# Single substitutions in a minibinder against a Wohlfahrtiimonas STAS domain-containing protein

Target, the STAS domain-containing protein: MSDCLKATGQGVYQLIGEFNKFTIPEYDRVIRTAFKNEAPSLLSLNAVSRCDSAFVALLISYKHDYPSLALDAIPEQLSKLLMLYNVANWFTH

Starting minibinder, 63 residues: MSEKVKKEVKFILKHNGKAFKDVAKLLPAKIAKAIIAGIAYSPDLSPEDILELADAVYEEVNK

Predicted structure:
């Protein structure tokens, strides 16, 4: 099973790998299982190698389910997409 | 709607349906459709097909 998620404790997680419309269905299942066990407060994205609009939709869904969620180490490409969709301020303090 | 577009709608909804429901609920329709179109983008689909696909997915998740 691919390691798409690393839990460091206290609601802090690192997402790992390539997130696109083909990988997200399995990765989401793994991630949401972990989130049910320990609700997320911070997701580090420094190990996300590739992401697209499908990843943006996923993050919006996580923010919906976990309103206090924040992102760290946002890749520049992802930051541009978040700004394009007017949701960049949802994920900052 | 072409069979190519119908097939893509089915695939997208099967694999990303909850995320699209949340996007459609939380964002204005124009932005939600733009996100769906960005996900559906393929050099194999015409601009008209992509827009038709985005509309179809948006309508389905809002049922």
């Amino acid at each position: 099973m691919s390691d798409c998620l690393k839990a460091t404790g206290q609601g802090v997680y690192q997402l790992i790998g390539e997130f696109n419309k083909f990988t997200i269905p399995e990765y989401d299942r793994v991630i949401r299982t972990a989130f049910k066990n320990e609700a997320p407060s911070l997701l580090s994205l420094n190990a996300v190698s590739r992401c697209d609009s499908a990843f943006v939709a996923l993050l919006i869904s996580y923010k919906h389910d976990y309103p206090s969620l924040a992102l760290d180490a946002i890749p520049e490409q992802l930051s541009k997409l978040l700004m394009l969709y007017n949701v960049a301020n949802w994920f900052t303090h | 709607m072409s069979e190519k577009v119908k097939k893509e709608v089915k695939f997208i909804l099967k694999h990303n349906g909850k995320a699209f429901k949340d996007v459609a609920k939380l964002l204005p329709a124009k932005i939600a459709k733009a996100i769906i179109a960005g996900i559906a983008y393929s050099p194999d689909l015409s601009p008209e097909d992509i827009l038709e696909l985005a509309d179809a997915v948006y309508e389905e998740v809002n049922k």

The site on the target is mostly helical. It includes a nonpolar surface around A57 and I60, the aromatic side chains of Y85 and W90, the charged D28 and R32, and a loop carrying K21 and F22. Binder helix 1 runs from target F22 past A57 to H64 and W90, while helix 2 meets target Y85, S53, A54 and K21.

Every binding verdict comes from a computed assessment of a predicted structure, and neither is measured. Each step compares one binder substitution with the working design, the best-ranked sequence up to that point.

## Step 1: A34->Y

A34->Y is annotated as affinity-reducing in the prediction. Binder A34, on helix 2, only grazes target Y85, and with tyrosine in its place the complex cannot be modelled with confidence. The ring may be too large for the space, but there are no reliable contacts to confirm this. Alanine stays.

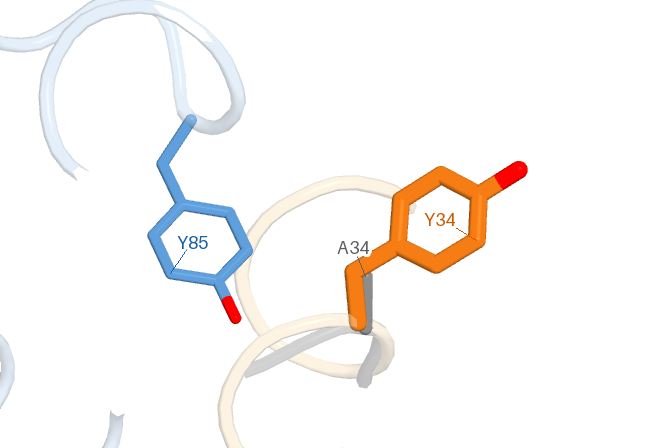
A34->Y beside target Y85, with the old side chain in gray, the new one in orange and the target residue in blue. These views use one predicted model apiece and draw its polar contacts as dashes; the text follows the consensus of the predictions, so the two can differ.

## Step 2: A19->Y

The computed reading of A19->Y is a probable gain in affinity. Binder A19, on helix 1, touches only target A57. Tyrosine keeps that contact, extends to target I24, D28 and L58, and hydrogen-bonds to D28. The ring plausibly fills a nonpolar space while its hydroxyl finds a partner at the polar edge.

Nearby, binder K18 trades its salt bridge with target D65 for one with D28 and stops resting against R32. Binder N16 gains a hydrogen bond to the backbone of target K21. Y19 enters the working design.

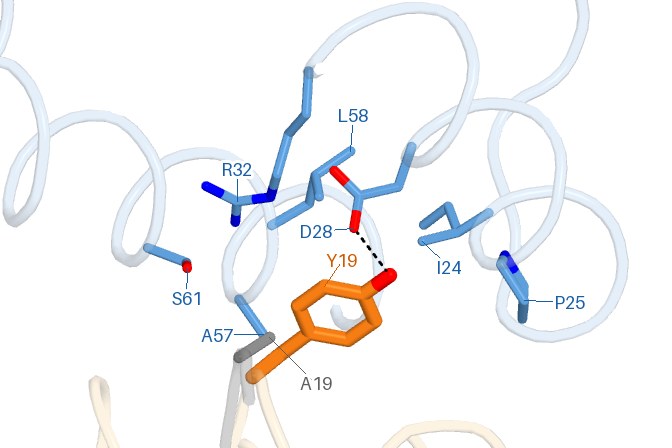
A19->Y among target I24, P25, D28, R32, A57, L58 and S61.

## Step 3: I31->L

In this binder, I31->L is predicted to boost binding. On helix 2, binder I31 lies against target Y85 and N86, whereas leucine contacts Y85 alone. Moving the side-chain branch away from the backbone may suit the helix or the fit against the ring, though the contacts alone do not explain the gain. L31 is carried forward.

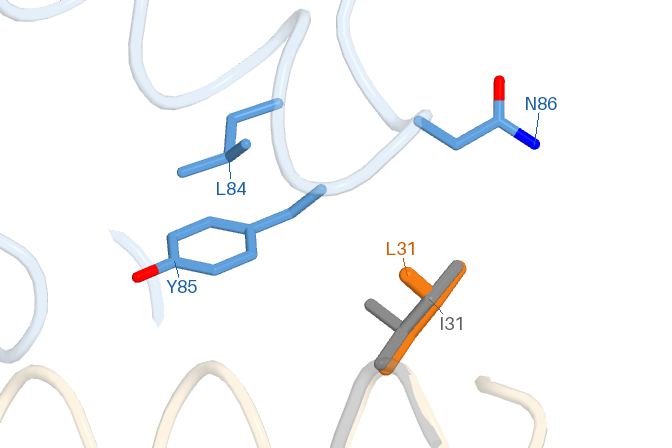
I31->L with target L84, Y85 and N86.

## Step 4: K18->N

With K18->N, the modelled association with the target seems to deteriorate sharply. Binder K18, on helix 1, forms a salt bridge with target D28, despite lying near the positive R32. The shorter, neutral asparagine makes no lasting contact, and binder N16 also loses its packing against target K21. The salt bridge appears to be worth more than relief from the like charge, and lysine is retained.

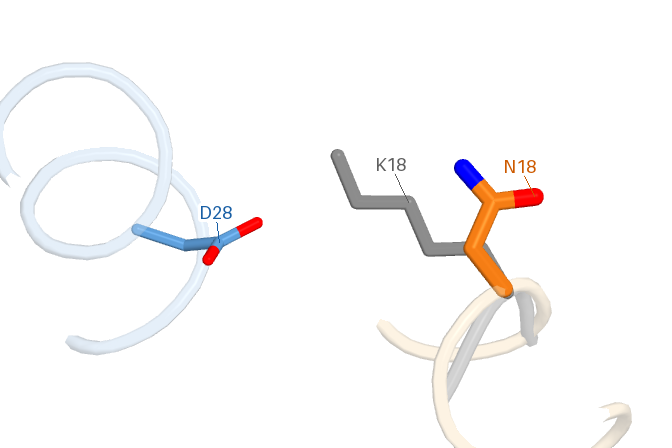
K18->N beside target D28.

## Step 5: Y19->W

The predicted verdict on Y19->W is destabilizing for binding. Tryptophan covers the same target residues as binder Y19 (I24, D28, A57, L58 and S61) and adds P25, but it loses the hydrogen bond to D28. A broader aromatic surface apparently does not make up for a well-placed hydroxyl. The working design keeps tyrosine.

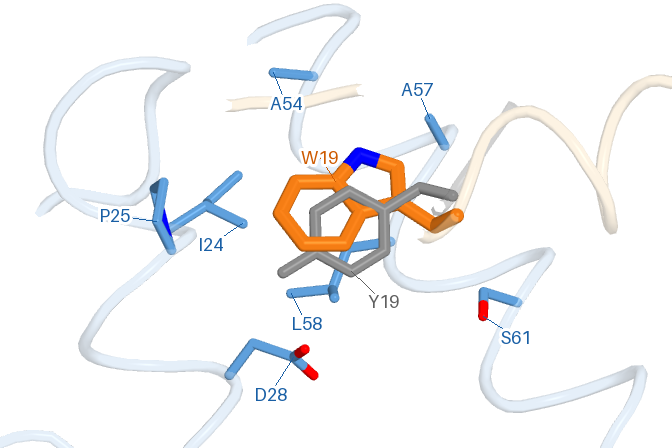
Y19->W among target I24, P25, D28, A54, A57, L58 and S61.

## Step 6: K18->L

The K18->L variant is predicted to be a severely impaired binder. Leucine offers hydrocarbon, as the stem of lysine does, but has no charge to pair with target D28. No dependable placement emerges for this variant, so the missing salt bridge is only a likely cause. The substitution is dropped.

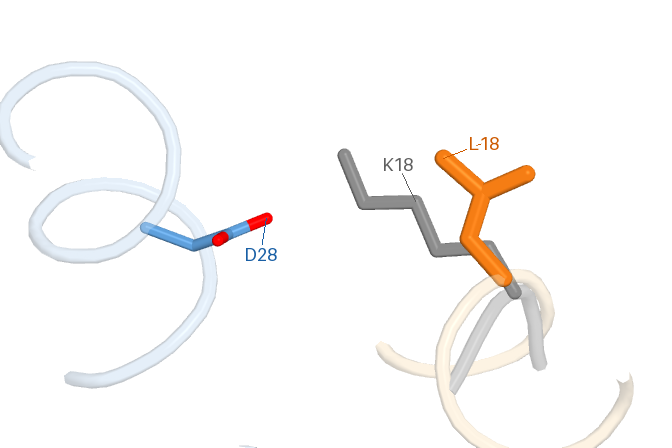
K18->L beside target D28.

## Step 7: Y19->K

The computed annotation for Y19->K is strongly affinity-reducing. Lysine could in principle pair with target D28, but it lacks the flat ring that binder Y19 sets against target I24, A57 and L58. The modelled complex is too uncertain to show what the lysine does. Y19 remains.

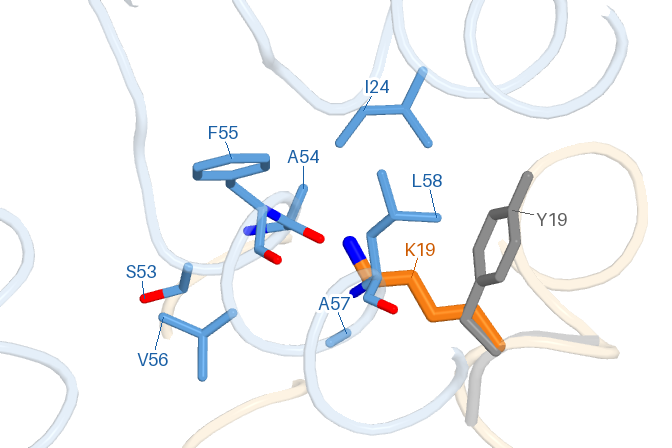
Y19->K, overlaid on the earlier design's pose, with target I24 and S53 through L58.

## Step 8: A34->I

A34->I reads in the prediction as a probable large loss in affinity. Binder A34 now rests against target Y85. Isoleucine does too, but binder L31 loses its own contact with that ring. Together with the tyrosine result, this suggests that bulk at position 34 disturbs the seating of helix 2. Alanine is kept.

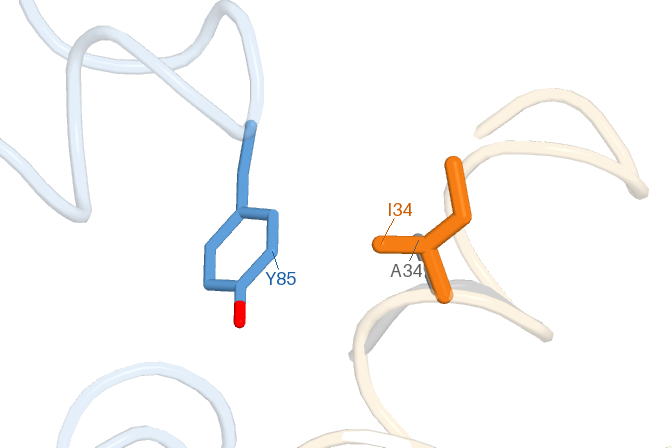
A34->I beside target Y85.

## Step 9: F20->L

In this binder, F20->L is expected to strengthen binding. On helix 1, binder F20 presses against target A57, which the smaller leucine only brushes. Elsewhere, binder F11 gains contact with target K21, and binder H15 with target P25. Removing the ring may let helix 1 settle more favorably, which would make the benefit indirect. L20 joins the working design.

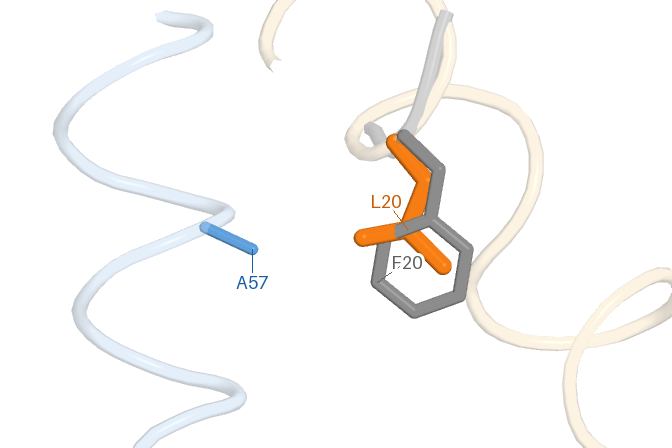
F20->L beside target A57.

## Step 10: K18->E

With K18->E, the predicted association seems to weaken. Glutamate cannot form the salt bridge with target D28, and it finds no stable partner in the nearby R32 either. Binder Y19 also loses packing against target D28 and S61, and binder H15 leaves target P25. Position 18 thus appears better placed to pair with the target's acid than with its arginine. K18 stays.

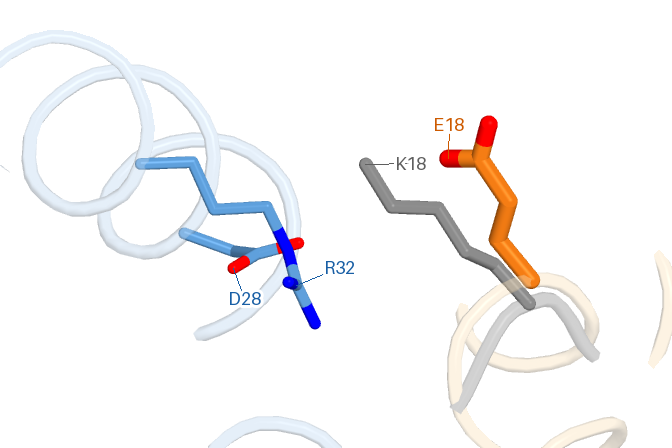
K18->E with target D28 and R32.

## Step 11: A40->V

The computed verdict on A40->V is strongly destabilizing for binding. At this helix 2 position, both alanine and valine make only glancing contact with target K21. The changes lie around it: binder Y41 gains a backbone hydrogen bond to target K21, but binder E8 loses its salt bridge to that lysine, and binder F11 parts from target K21 and F22. The branched side chain may shift how the binder meets this loop. A40 is retained.

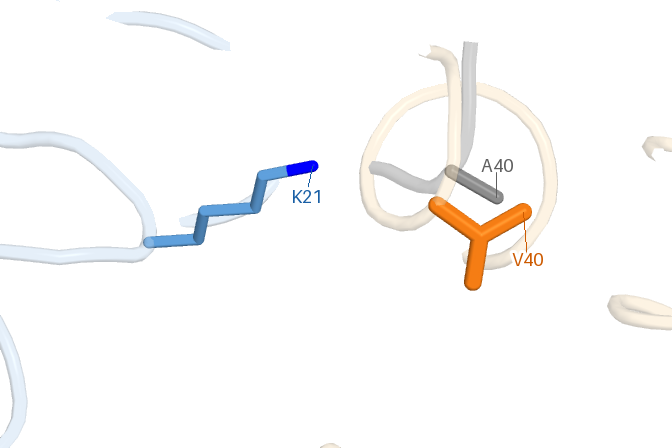
A40->V beside target K21.

## Step 12: K18->N

The K18->N variant, now made in the design carrying L20, is predicted to be an impaired binder. Asparagine again gives up the salt bridge to target D28 and forms nothing lasting in its place. Contacts from binder H15 to target P25 and from binder Y19 to target S61 also lapse. The preference for lysine holds in both backgrounds, and K18 remains.

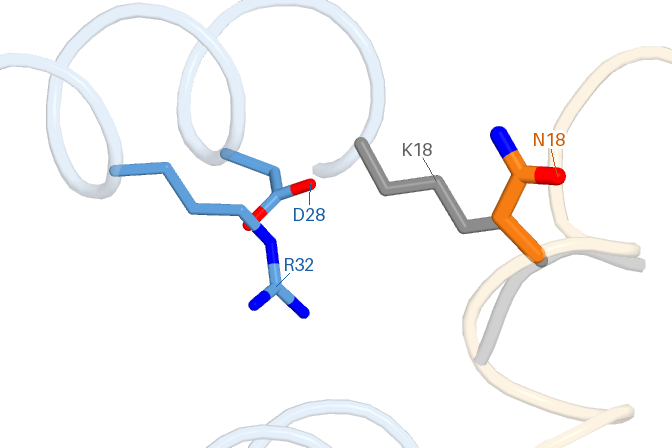
K18->N with target D28 and R32.

## Step 13: D22->V

D22->V is annotated as affinity-enhancing in the prediction. Binder D22, on helix 1, lies against target S61 and H64 and hydrogen-bonds to S61, but it puts a negative charge near target D65. Valine keeps the packing with neither the bond nor the charge. Relief from repulsion, and from the cost of partly burying a carboxylate, plausibly outweighs the lost bond.

Binder N16 also gains a hydrogen bond to the backbone of target K21, while binder I39 loses its backbone bond to that residue and binder H15 leaves target P25. V22 is carried forward.

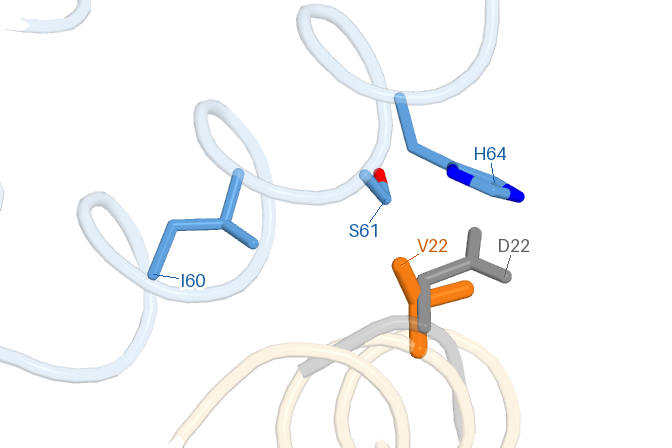
D22->V with target I60, S61 and H64.

## Step 14: Y19->N

The computed reading of Y19->N is a probable large loss in affinity. Asparagine still touches target A57 and L58, and it contacts and hydrogen-bonds to S61, but it no longer reaches I24 or D28. Binder N16 loses its bond to target K21, although binder H15 and I39 recover their contacts with target P25 and K21, respectively. A small polar group seems unable to replace a ring that spans the site. Tyrosine stays.

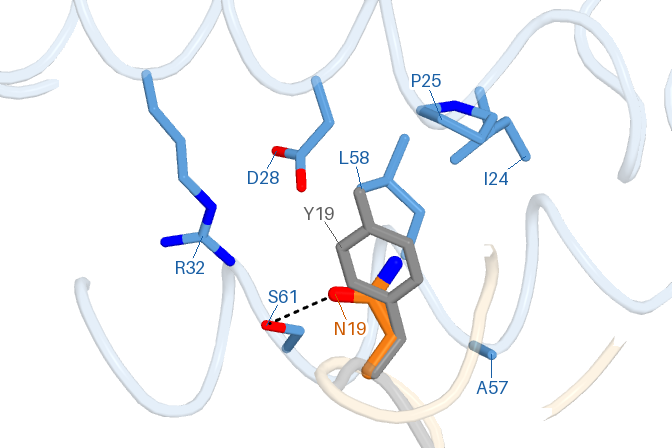
Y19->N among target I24, P25, D28, R32, A57, L58 and S61.

## Step 15: I35->F

In this binder, I35->F is predicted to reduce binding greatly. Binder I35, on helix 2, contacts only target Y85, while phenylalanine also reaches S53, V56, A57 and I60. However, binder L31 and A34 both lose target Y85, and binder L27 loses target V87. The ring may wedge its neighbors away from the target, a cost that renewed contacts from binder H15 and I39 do not appear to offset. I35 is kept.

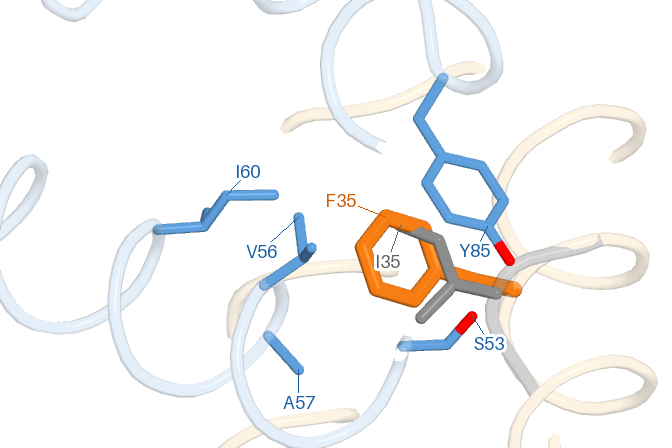
I35->F among target S53, V56, A57, I60 and Y85.

## Step 16: G38->H

With G38->H, the modelled association seems to hold. Binder G38, on helix 2, scarcely meets target S53 and Y85. Histidine lies against target D52, S53 and L81 and hydrogen-bonds to both the backbone and side chain of S53, while binder A34 loses target Y85. The new bonds may only repay that loss and the cost of removing water from polar groups. The working design keeps glycine.

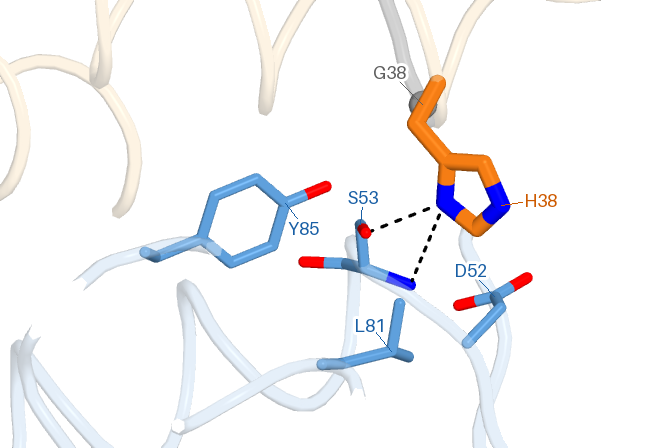
G38->H with target D52, S53, L81 and Y85.

## Step 17: N16->S

The predicted verdict on N16->S is neutral for binding. Binder N16, on helix 1, rests on target K21 and hydrogen-bonds to its backbone. The shorter serine hardly reaches it, and binder E8 loses its salt bridge to the same lysine. In possible compensation, binder I39 regains its backbone bond to target K21 and binder H15 returns to target P25. N16 stays.

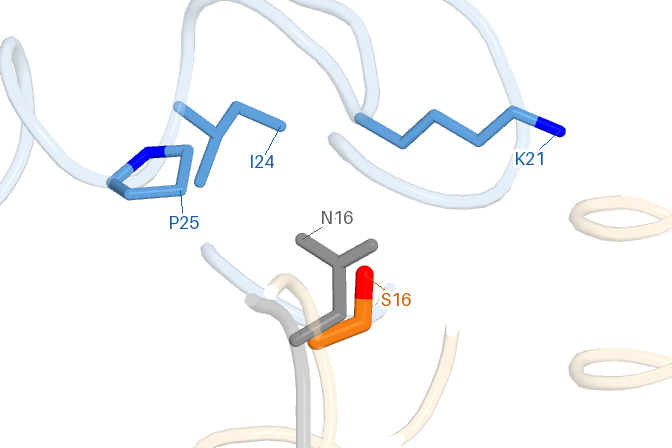
N16->S with target K21, I24 and P25.

## Step 18: L53->V

The L53->V variant is predicted to be an equivalent binder. Binder position 53 lies on helix 3, where neither side chain makes a persistent contact with the target. Binder I39 regains its backbone bond to target K21 without evident benefit. Little change is plausible for a conservative exchange away from the interface, and leucine is retained.

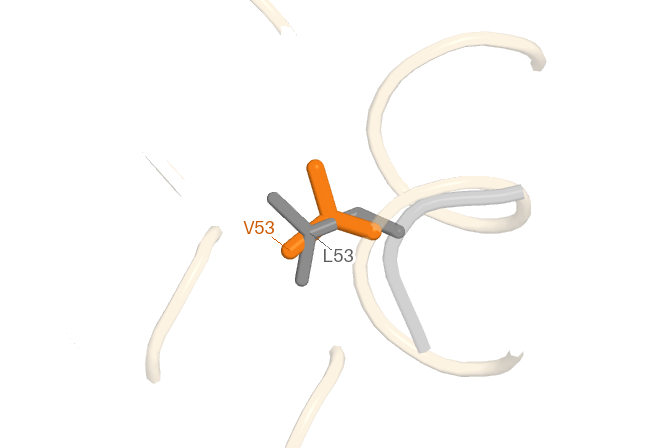
L53->V, with no target residue near enough to be drawn.

## The design carrying A19->Y + F20->L + D22->V + I31->L

Best-ranked sequence overall: MSEKVKKEVKFILKHNGKYLKVVAKLLPAKLAKAIIAGIAYSPDLSPEDILELADAVYEEVNK

This design ranks far above the starting sequence in predicted binding, and its interface is modelled with confidence.

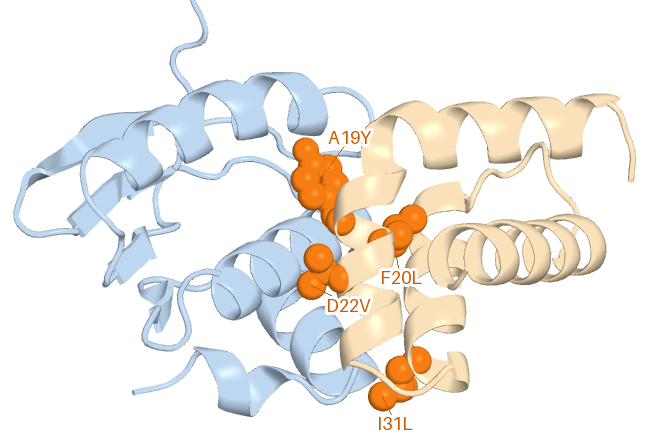
The whole final complex, with the target in pale blue, the binder in pale orange and the side chains that differ from the start as orange spheres.

## What the predictions favor against this target

On binder helix 1, the predictions favor tyrosine at 19 and lysine at 18, both directed at target D28. The tyrosine combines a hydrogen bond with packing against target I24, A57 and L58, and the lysine supplies a salt bridge. Every alternative tried at either position ranks lower. Valine is preferred to aspartate at binder position 22, near target D65, and leucine to phenylalanine at binder position 20.

Aliphatic side chains carry much of the remaining interface. Binder V23, L26 and L27 cover target A57, I60, H64, V87 and W90, and binder I39 meets target K21, S53 and A54, although none of these positions is varied here. Around target Y85, the favored binder set is L31, a small A34 and I35. At the target's K21 loop, binder E8, F11 and N16 provide charge pairing, packing and a hydrogen bond. Serine at binder position 16, histidine at 38 and valine at 53 are tolerated without predicted gain.

The predictions disfavor removing the positive charge at binder position 18, replacing the tyrosine at 19, and adding bulk at 34, 35 or 40. They favor a larger side chain where it appears to fill open space, as tyrosine does at 19, and disfavor one that costs its neighbors their hold on target Y85 or the K21 loop.